# A nanobody on the surface of GreAB

The binder covers a patch of the bacterial transcription elongation factor GreAB made of strands, their connecting loops and a short stretch of helix. Aliphatic and aromatic side chains fill much of this surface, with acidic residues along its edges.

Target sequence: MSTMTSNRTIYITKADMTRLRSLIESMKSSREDLKTLRAELDQAQVVTAEELPEDVISMNSKASLRDLETDELMVYTLVFPAKANIDEGMISVLAPIGTAMLGRKVGDEFAWQIPAGTVRLKVENVLYQPEAAGHFNL

Starting nanobody: QVKLEESGGGLVQAGGSLRLSCAASGRTSNIKESGWFRQTPGKERELVAAITKYGDKTHYADSVKGRFTISRDNAKSTVYLQMNSLKPEDTAVYYCAALDLVLLSYYWGPGTQVTVSS

A model of the two together, with the target as the first chain:
């Protein structure tokens, strides 16, 4: 089973879509790790910042994820690659977890199979969303 | 960044035993499971055994089930592979691996040689 088992349309702002498309265009298109992100963007519903629900993870949002296998809580900020810093919880949208986070809302779950078990994560909270905070030019 | 260091490899006669250790250092908070892979020249690394972060679940390759046991001591940040009833076919470089949740990919140790003579 992939990370997402249902066909869901994610919400993305026009500004984020423009920047994400530009990012992907700047990279070699044959990379397998970009395939999932492209597919998500192709099916996304583009909205204005004012239309974006407050509980959706947009670019530069800070969210808490609950590991449903261990009950551990992780706090990540979803960023463009140039600002990525795993030690500070700043997760590139190009990383698998970052791609999975983009456009998800509170309550959404996603999962991966690993050799000894399963990683199952739930979006527990959106702690900061630039659009909800009125921070539009990040 | 996670750094992994293996120890315990060496030369052993068929039927013998070895215990491999892997010490982890650095930021391990995102590590979901650890394990051992092995590789012979000209072949891809193959998974030998894996253990989850808290040790509650394990996985073994069919070729080592019943002979190898993976374990961990989180107080020492160390993962072990007890290898019993060794066969010449177990000869390989053994790599410690740690699966990073964010990257869904492995950090690797430099590897330790295990040679099983007949």
């Amino acid at each position: 089973m992939s990370t997402m088992t249902s066909n869901r349309t994610i919400y993305i702002t026009k500004a984020d879509m423009t920047r994400l498309r530009s990012l992907i265009e700047s990279m070699k298109s044959s990379r397998e790790d970009l395939k999932t992100l492209r597919a998500e963007l192709d099916q996304a519903q583009v909205v204005t910042a004012e239309e974006l629900p407050e509980d959706v993870i947009s670019m530069n949002s800070k969210a808490s994820l609950r590991d449903l296998e261990t009950d551990e809580l992780m706090v990540y900020t979803l960023v463009f690659p140039a600002k990525a810093n795993i030690d500070e919880g700043m997760i590139s949208v190009l990383a698998p977890i970052g791609t999975a986070m983009l456009g998800r809302k509170v309550g959404d779950e996603f999962a991966w199979q690993i050799p000894a078990g399963t990683v199952r994560l739930k979006v527990e909270n959106v702690l900061y969303q630039p659009e909800a905070a009125g921070h539009f030019n990040l | 960044q996670v750094k992994l260091e293996e120890s315990g490899g060496g030369l052993v006669q068929a039927g013998g035993s070895l215990r491999l250790s892997c010490a982890a250092s650095g930021r391990t908070s995102n590590i979901k499971e650890s394990g051992w892979f092995r590789q012979t020249p000209g072949k891809e690394r193959e998974l030998v055994a894996a253990i989850t972060k808290y040790g509650d679940k394990t996985h073994y390759a069919d070729s080592v089930k019943g002979r190898f046991t993976i374990s961990r001591d989180n107080a020492k940040s160390t993962v072990y592979l007890q290898m019993n009833s060794l066969k010449p076919e177990d000869t390989a470089v053994y790599y410690c691996a740690a699966l990073d949740l964010v990257l869904l990919s492995y950090y690797w140790g430099p590897g330790t040689q295990v040679t099983v003579s007949s």

Numbering runs sequentially along each chain, without an antibody scheme. All structures and outcomes here are computed, and none has been measured. Each trial mutates the incumbent, meaning the best design so far, and is compared with it. Mutated residues belong to the binder, and the partners they touch belong to the target.

## The P115 loop and the acidic edge

Trial 1 is E33F + H59V + L101Y. E33 in CDR1 lies against I114, P115 and A116 and hydrogen-bonds to the A116 backbone, H59 in CDR2 touches P115 and A116, and L101 in CDR3 meets M74, I97 and V119. The ranking is essentially unchanged, so the starting design stays. The binder repositions, with Y101 hydrogen-bonding to D67 and T70 while F33 and V59 make no lasting contact. Gains and losses may cancel.

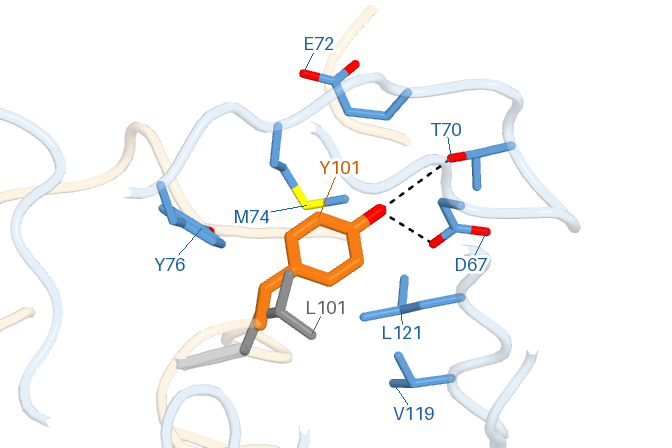
L101Y near target D67, T70, M74 and V119, with the old side chain gray, the new one orange and target residues blue. Dashes in these pictures mark polar contacts in a single prediction; the text goes by what most predictions agree on, which may be fewer bonds.

Trial 2, R27N + E33Y + L104N, changes E33 again, along with CDR1's R27, salt-bridged to D87, and CDR3's L104, which rests on P96 and W112. It ranks far worse, and the complex cannot be modelled reliably. Losing a charge pair and a hydrophobic contact together could be responsible, but no mutation can be singled out.

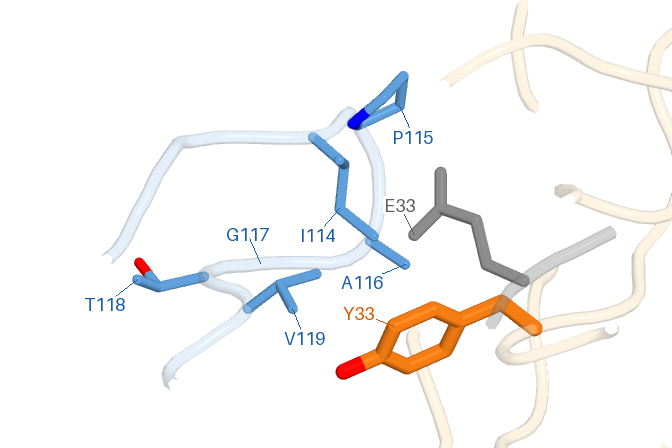
E33Y beside target I114, P115 and A116.

Trial 3 is Y54F + K57I + L103E. In CDR2, Y54 touches T70 and hydrogen-bonds to E72, and K57 pairs with E69; in CDR3, L103 contacts I86. Predicted affinity increases, and this becomes the incumbent. I57 lies against E69 and T70, while F54 only grazes E72 and E103 brushes A95 and P96. The binder's K32 picks up a salt bridge to E69, and its framework F37 reaches P115. The benefit may come from this rearrangement as much as from any one side chain.

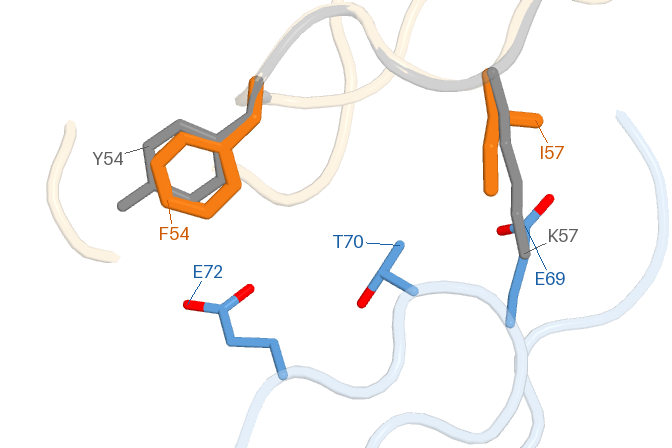
K57I and Y54F near target E69, T70 and E72, with the old binder laid onto the new pose.

## The hydrophobic floor and its rim

Trial 4 alters CDR3 with V102L + L104P + Y106D. V102 sits against Y76 and I91 and shares a backbone hydrogen bond with I97, L104 touches S2, P96 and W112, and Y106 covers P115. Predicted affinity decreases sharply. In an altered pose, L102 lacks the backbone bond, P104 lies by L94 and A95, and D106 finds no stable partner. Proline may distort the loop, and aspartate is a poor substitute for a ring against P115.

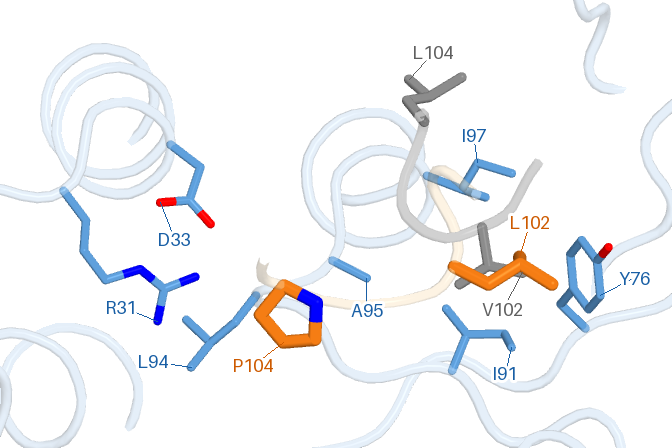
V102L and L104P among target Y76, I91, L94, A95 and I97.

In trial 5, N30M + I57N + L104S, the outgoing residues touch I86 (N30, in CDR1), E69 and T70 (I57), and S2, P96 and W112 (L104). The variant ranks worse. The binder settles differently: M30 still meets I86, but N57 only skims A116, and S104 only skims M1 and P96. Small polar groups probably cannot replace the lost hydrophobic surface.

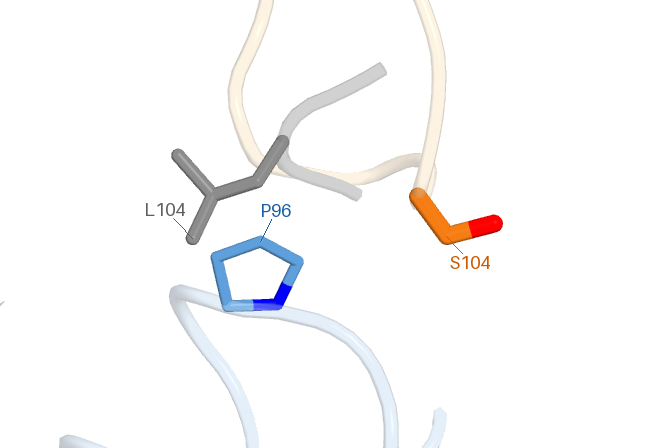
L104S near target P96, with the old binder laid onto the new pose.

Trial 6 combines T52Q + L101F, where CDR2's T52 touches T70 and L101 contacts M74 and I97. The result is a large drop in predicted affinity. F101 additionally reaches W112, V119 and L121, and Q52 moves to I114, but the salt bridges from binder K32 to E69 and binder K53 to E72 disappear as K32 turns to E72. The larger side chains may unsettle the acidic edge. Since tyrosine at 101 was tolerated in trial 1, ring size alone is an unconvincing explanation.

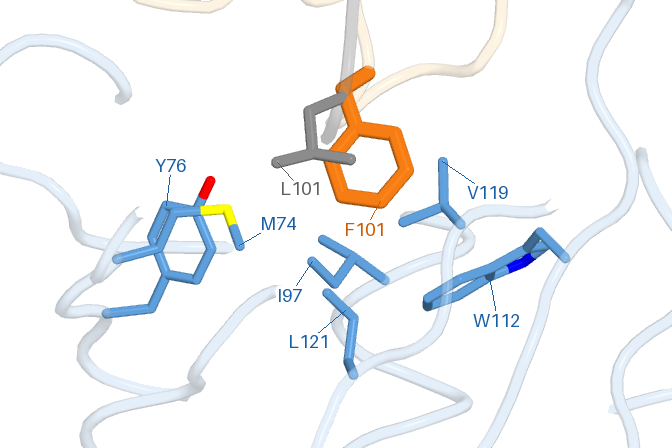
L101F among target M74, I97, W112, V119 and L121.

Trial 7 makes the single mutation Y106W, enlarging the ring that lies on P115. It ranks worse. W106 keeps that contact, and binder E33 gains a hydrogen bond to the A116 backbone, but binder F37 loses P115 and K32 loses E69. The indole seems to disturb its neighbors without finding a new partner.

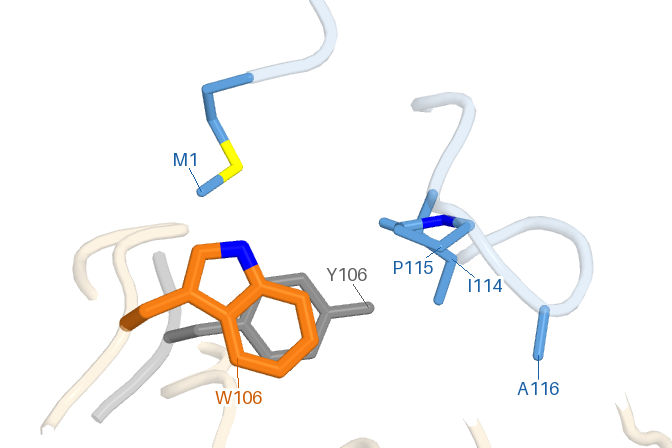
Y106W beside target I114, P115 and A116.

Trial 8 tests E33F alone, at a position now only lightly touching I114 and A116. Predicted affinity decreases, even though F33 rests more fully against both. The contacts do not explain the loss.

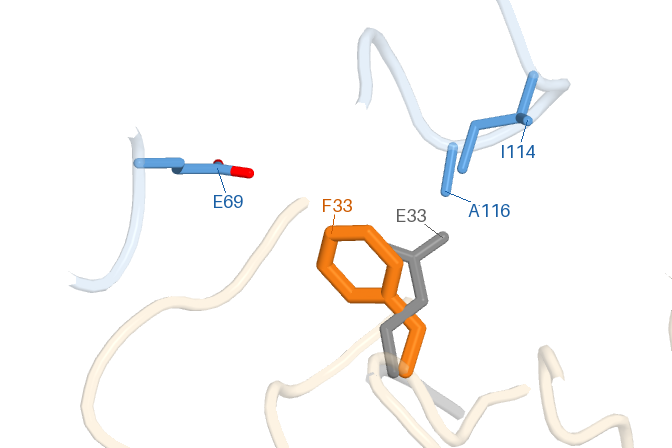
E33F near target E69, I114 and A116.

Trial 9, L101V + V102D, changes the CDR3 pair that covers M74, Y76, I91 and I97. This ranks far below the incumbent and yields no trustworthy arrangement of the two chains. Burying a carboxylate among these side chains would be costly, and shortening residue 101 may add to the damage.

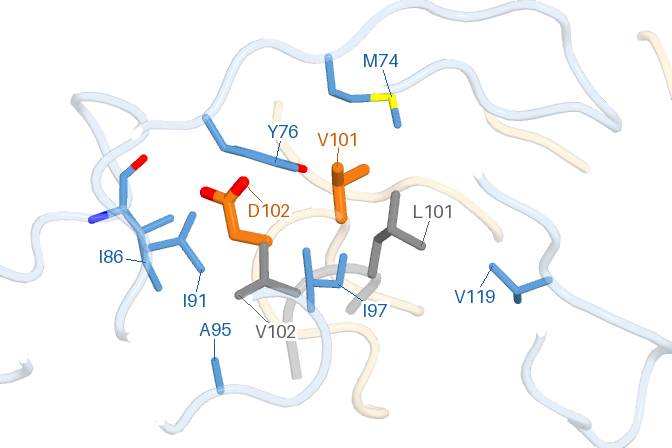
V102D and L101V near target M74, Y76, I91 and I97, with the variant laid onto the earlier design's pose.

## CDR1 and the strands around D67

Trial 10 is K32R. The lysine forms salt bridges with D67 and E69 and leans on V119. The arginine variant ranks better and takes over as incumbent. R32 keeps D67 and V119, although the E69 bridge is absent, as is a hydrogen bond from binder H59 to E69. The contacts alone do not account for the gain; perhaps the flat guanidinium group fits better between a carboxylate and a hydrophobic neighbor.

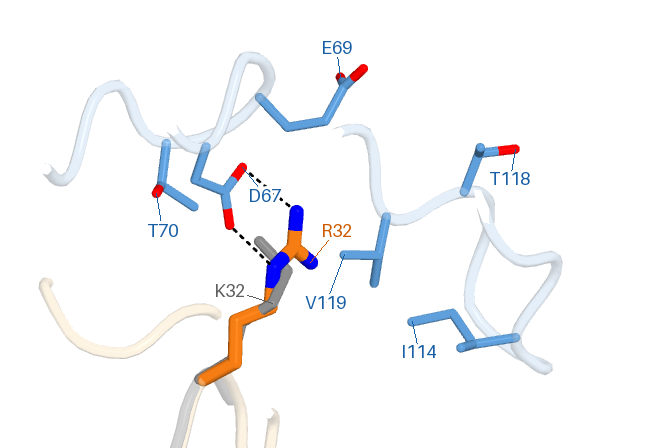
K32R near target D67, E69 and V119.

Trial 11 spans the three CDRs with N30Y + K53Y + L99G. N30 brushes Y76 and I86, K53 pairs with E72, and L99 contacts I114. Predicted affinity falls steeply, with no dependable binding mode. Added bulk, a lost charge and a more flexible CDR3 could each contribute.

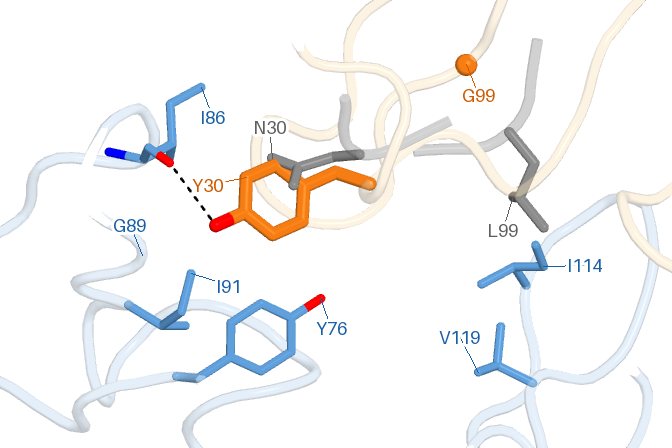
N30Y and L99G with target Y76, I86 and I114.

## Around W112 and the adjoining edge

Trial 12, L104Y, replaces the leucine lying against P96 and W112. The design ranks worse. Y104 retains both partners and adds I97, but binder V102 loses Y76. The rigid ring may nudge the neighboring part of CDR3 out of place.

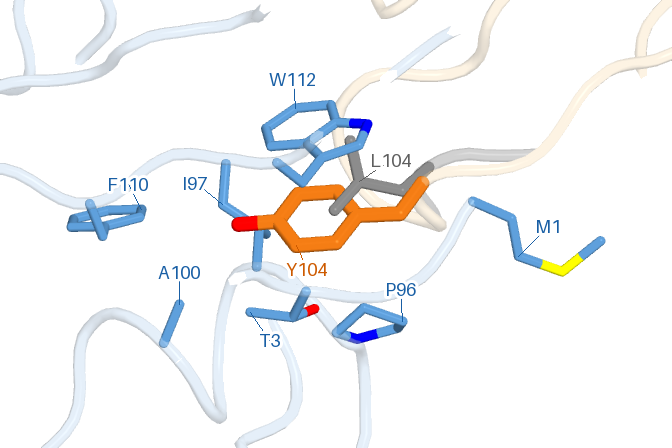
L104Y beside target P96, I97 and W112.

Trial 13 is L99I + V102L. L99 touches I114, while V102 meets Y76, I86 and I91 and makes its backbone bond to I97. There is a large decrease in predicted affinity. I99 adds P115 and L102 lies against I97, but the backbone bond is gone, and framework F37 and L47 lose target P115 and A116, respectively. Slightly different side-chain shapes may be enough to seat the loop less well.

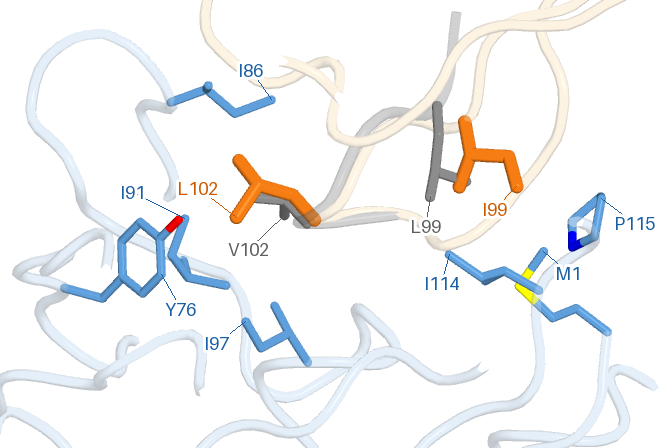
V102L and L99I with target Y76, I91, I97, I114 and P115.

Trial 14 pairs G55K + L104M. G55 in CDR2 has no consistent partner, and L104 rests on P96 and W112. The pair ranks better and becomes the incumbent. K55 reaches T70, and M104 adds M1 while keeping the leucine's partners. Binder R32 recovers E69, though binder K53 lets go of E72. Flexible methionine may suit its site, and lysine the nearby negative charge, but their contributions cannot be separated.

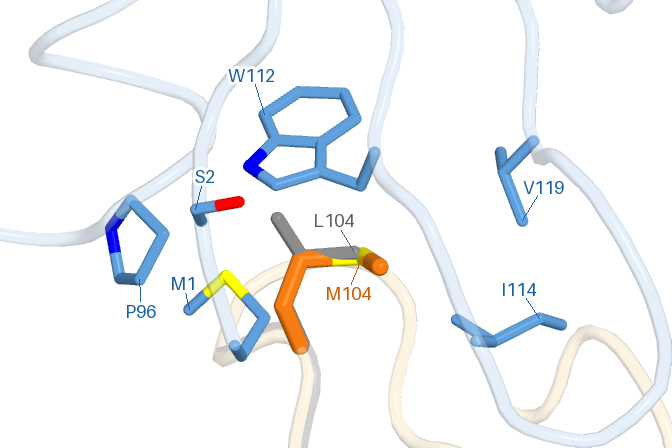
L104M beside target M1, P96 and W112.

Trial 15 is V102L + M104I + Y106W. V102 contacts Y76, I91 and I97, M104 spans M1, P96 and W112, and Y106 covers P115. Predicted affinity decreases. L102 keeps the I97 backbone bond this time and W106 stays on P115, but I104 holds only W112. The shorter, branched residue probably covers its site less well, and Y106W was already unfavorable alone.

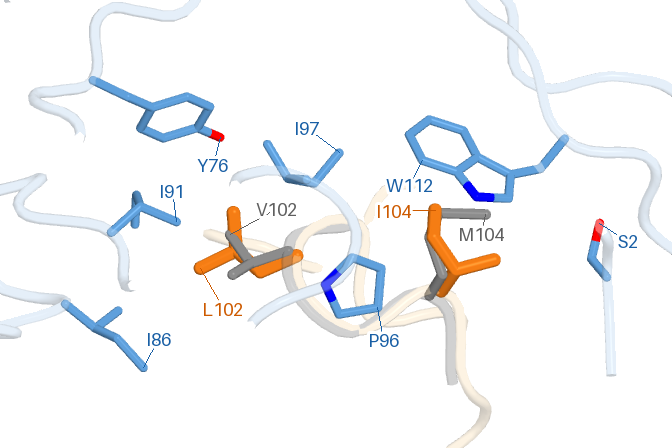
V102L and M104I near target Y76, I91, P96, I97 and W112.

Trial 16, R32S, replaces the side chain that bridges D67 and E69 and touches V119. It ranks far worse. S32 makes no persistent contact, presumably because serine has neither the reach nor the charge.

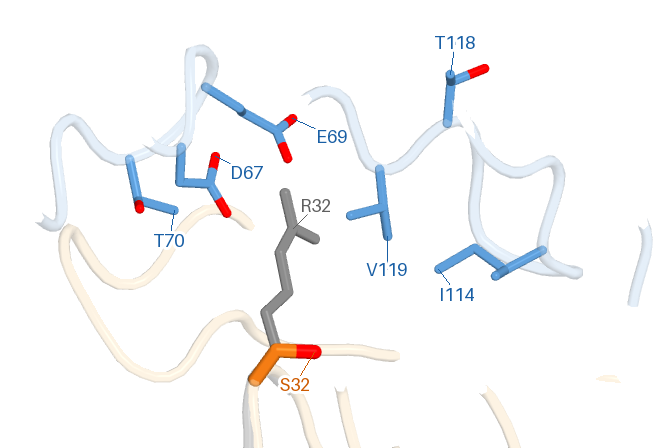
R32S near target D67, E69 and V119.

## The complete interface

The best design is the one from trial 14, carrying K32R + Y54F + G55K + K57I + L103E + L104M. It ranks far better than the start, and its interface is predicted with confidence.

Final sequence: QVKLEESGGGLVQAGGSLRLSCAASGRTSNIRESGWFRQTPGKERELVAAITKFKDITHYADSVKGRFTISRDNAKSTVYLQMNSLKPEDTAVYYCAALDLVEMSYYWGPGTQVTVSS

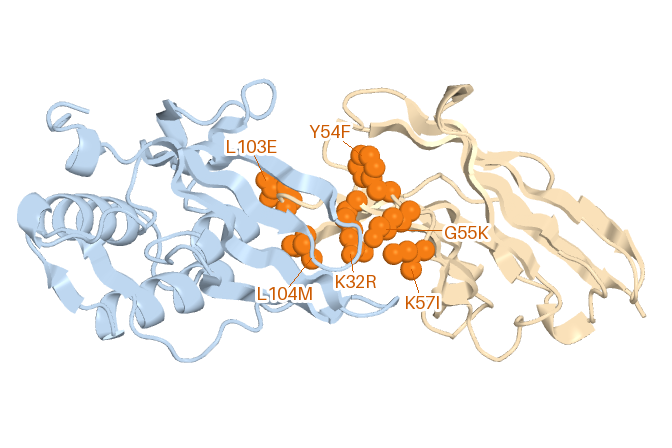
The whole final complex, with the target pale blue, the binder pale orange and side chains that differ from the start as orange spheres.

The predictions favor a long, positively charged side chain at binder position 32, with arginine the best of those tried, facing target D67 and E69. Along the same acidic edge, binder F54, K55 and I57 lie against target E72, T70 and E69, and elsewhere binder R27 pairs with target D87.

In CDR3 they favor hydrophobic residues of moderate size: L99 against target I114, L101 against M74, and V102 against Y76 and I91 with its backbone bonded to I97. Position 104 suits methionine or leucine over target P96 and W112. Binder Y106, F37 and L47 enclose target P115.

The changes to avoid on single-mutation evidence are serine at 32, phenylalanine at 33, tyrosine at 104 and tryptophan at 106. Leucine or aspartate at 102, and small polar residues or proline at 104, also accompany lower predicted affinity, though only in combinations. On this surface, a side chain that touches more of the target often ranks worse, so preserving the fit of its neighbors appears to matter more.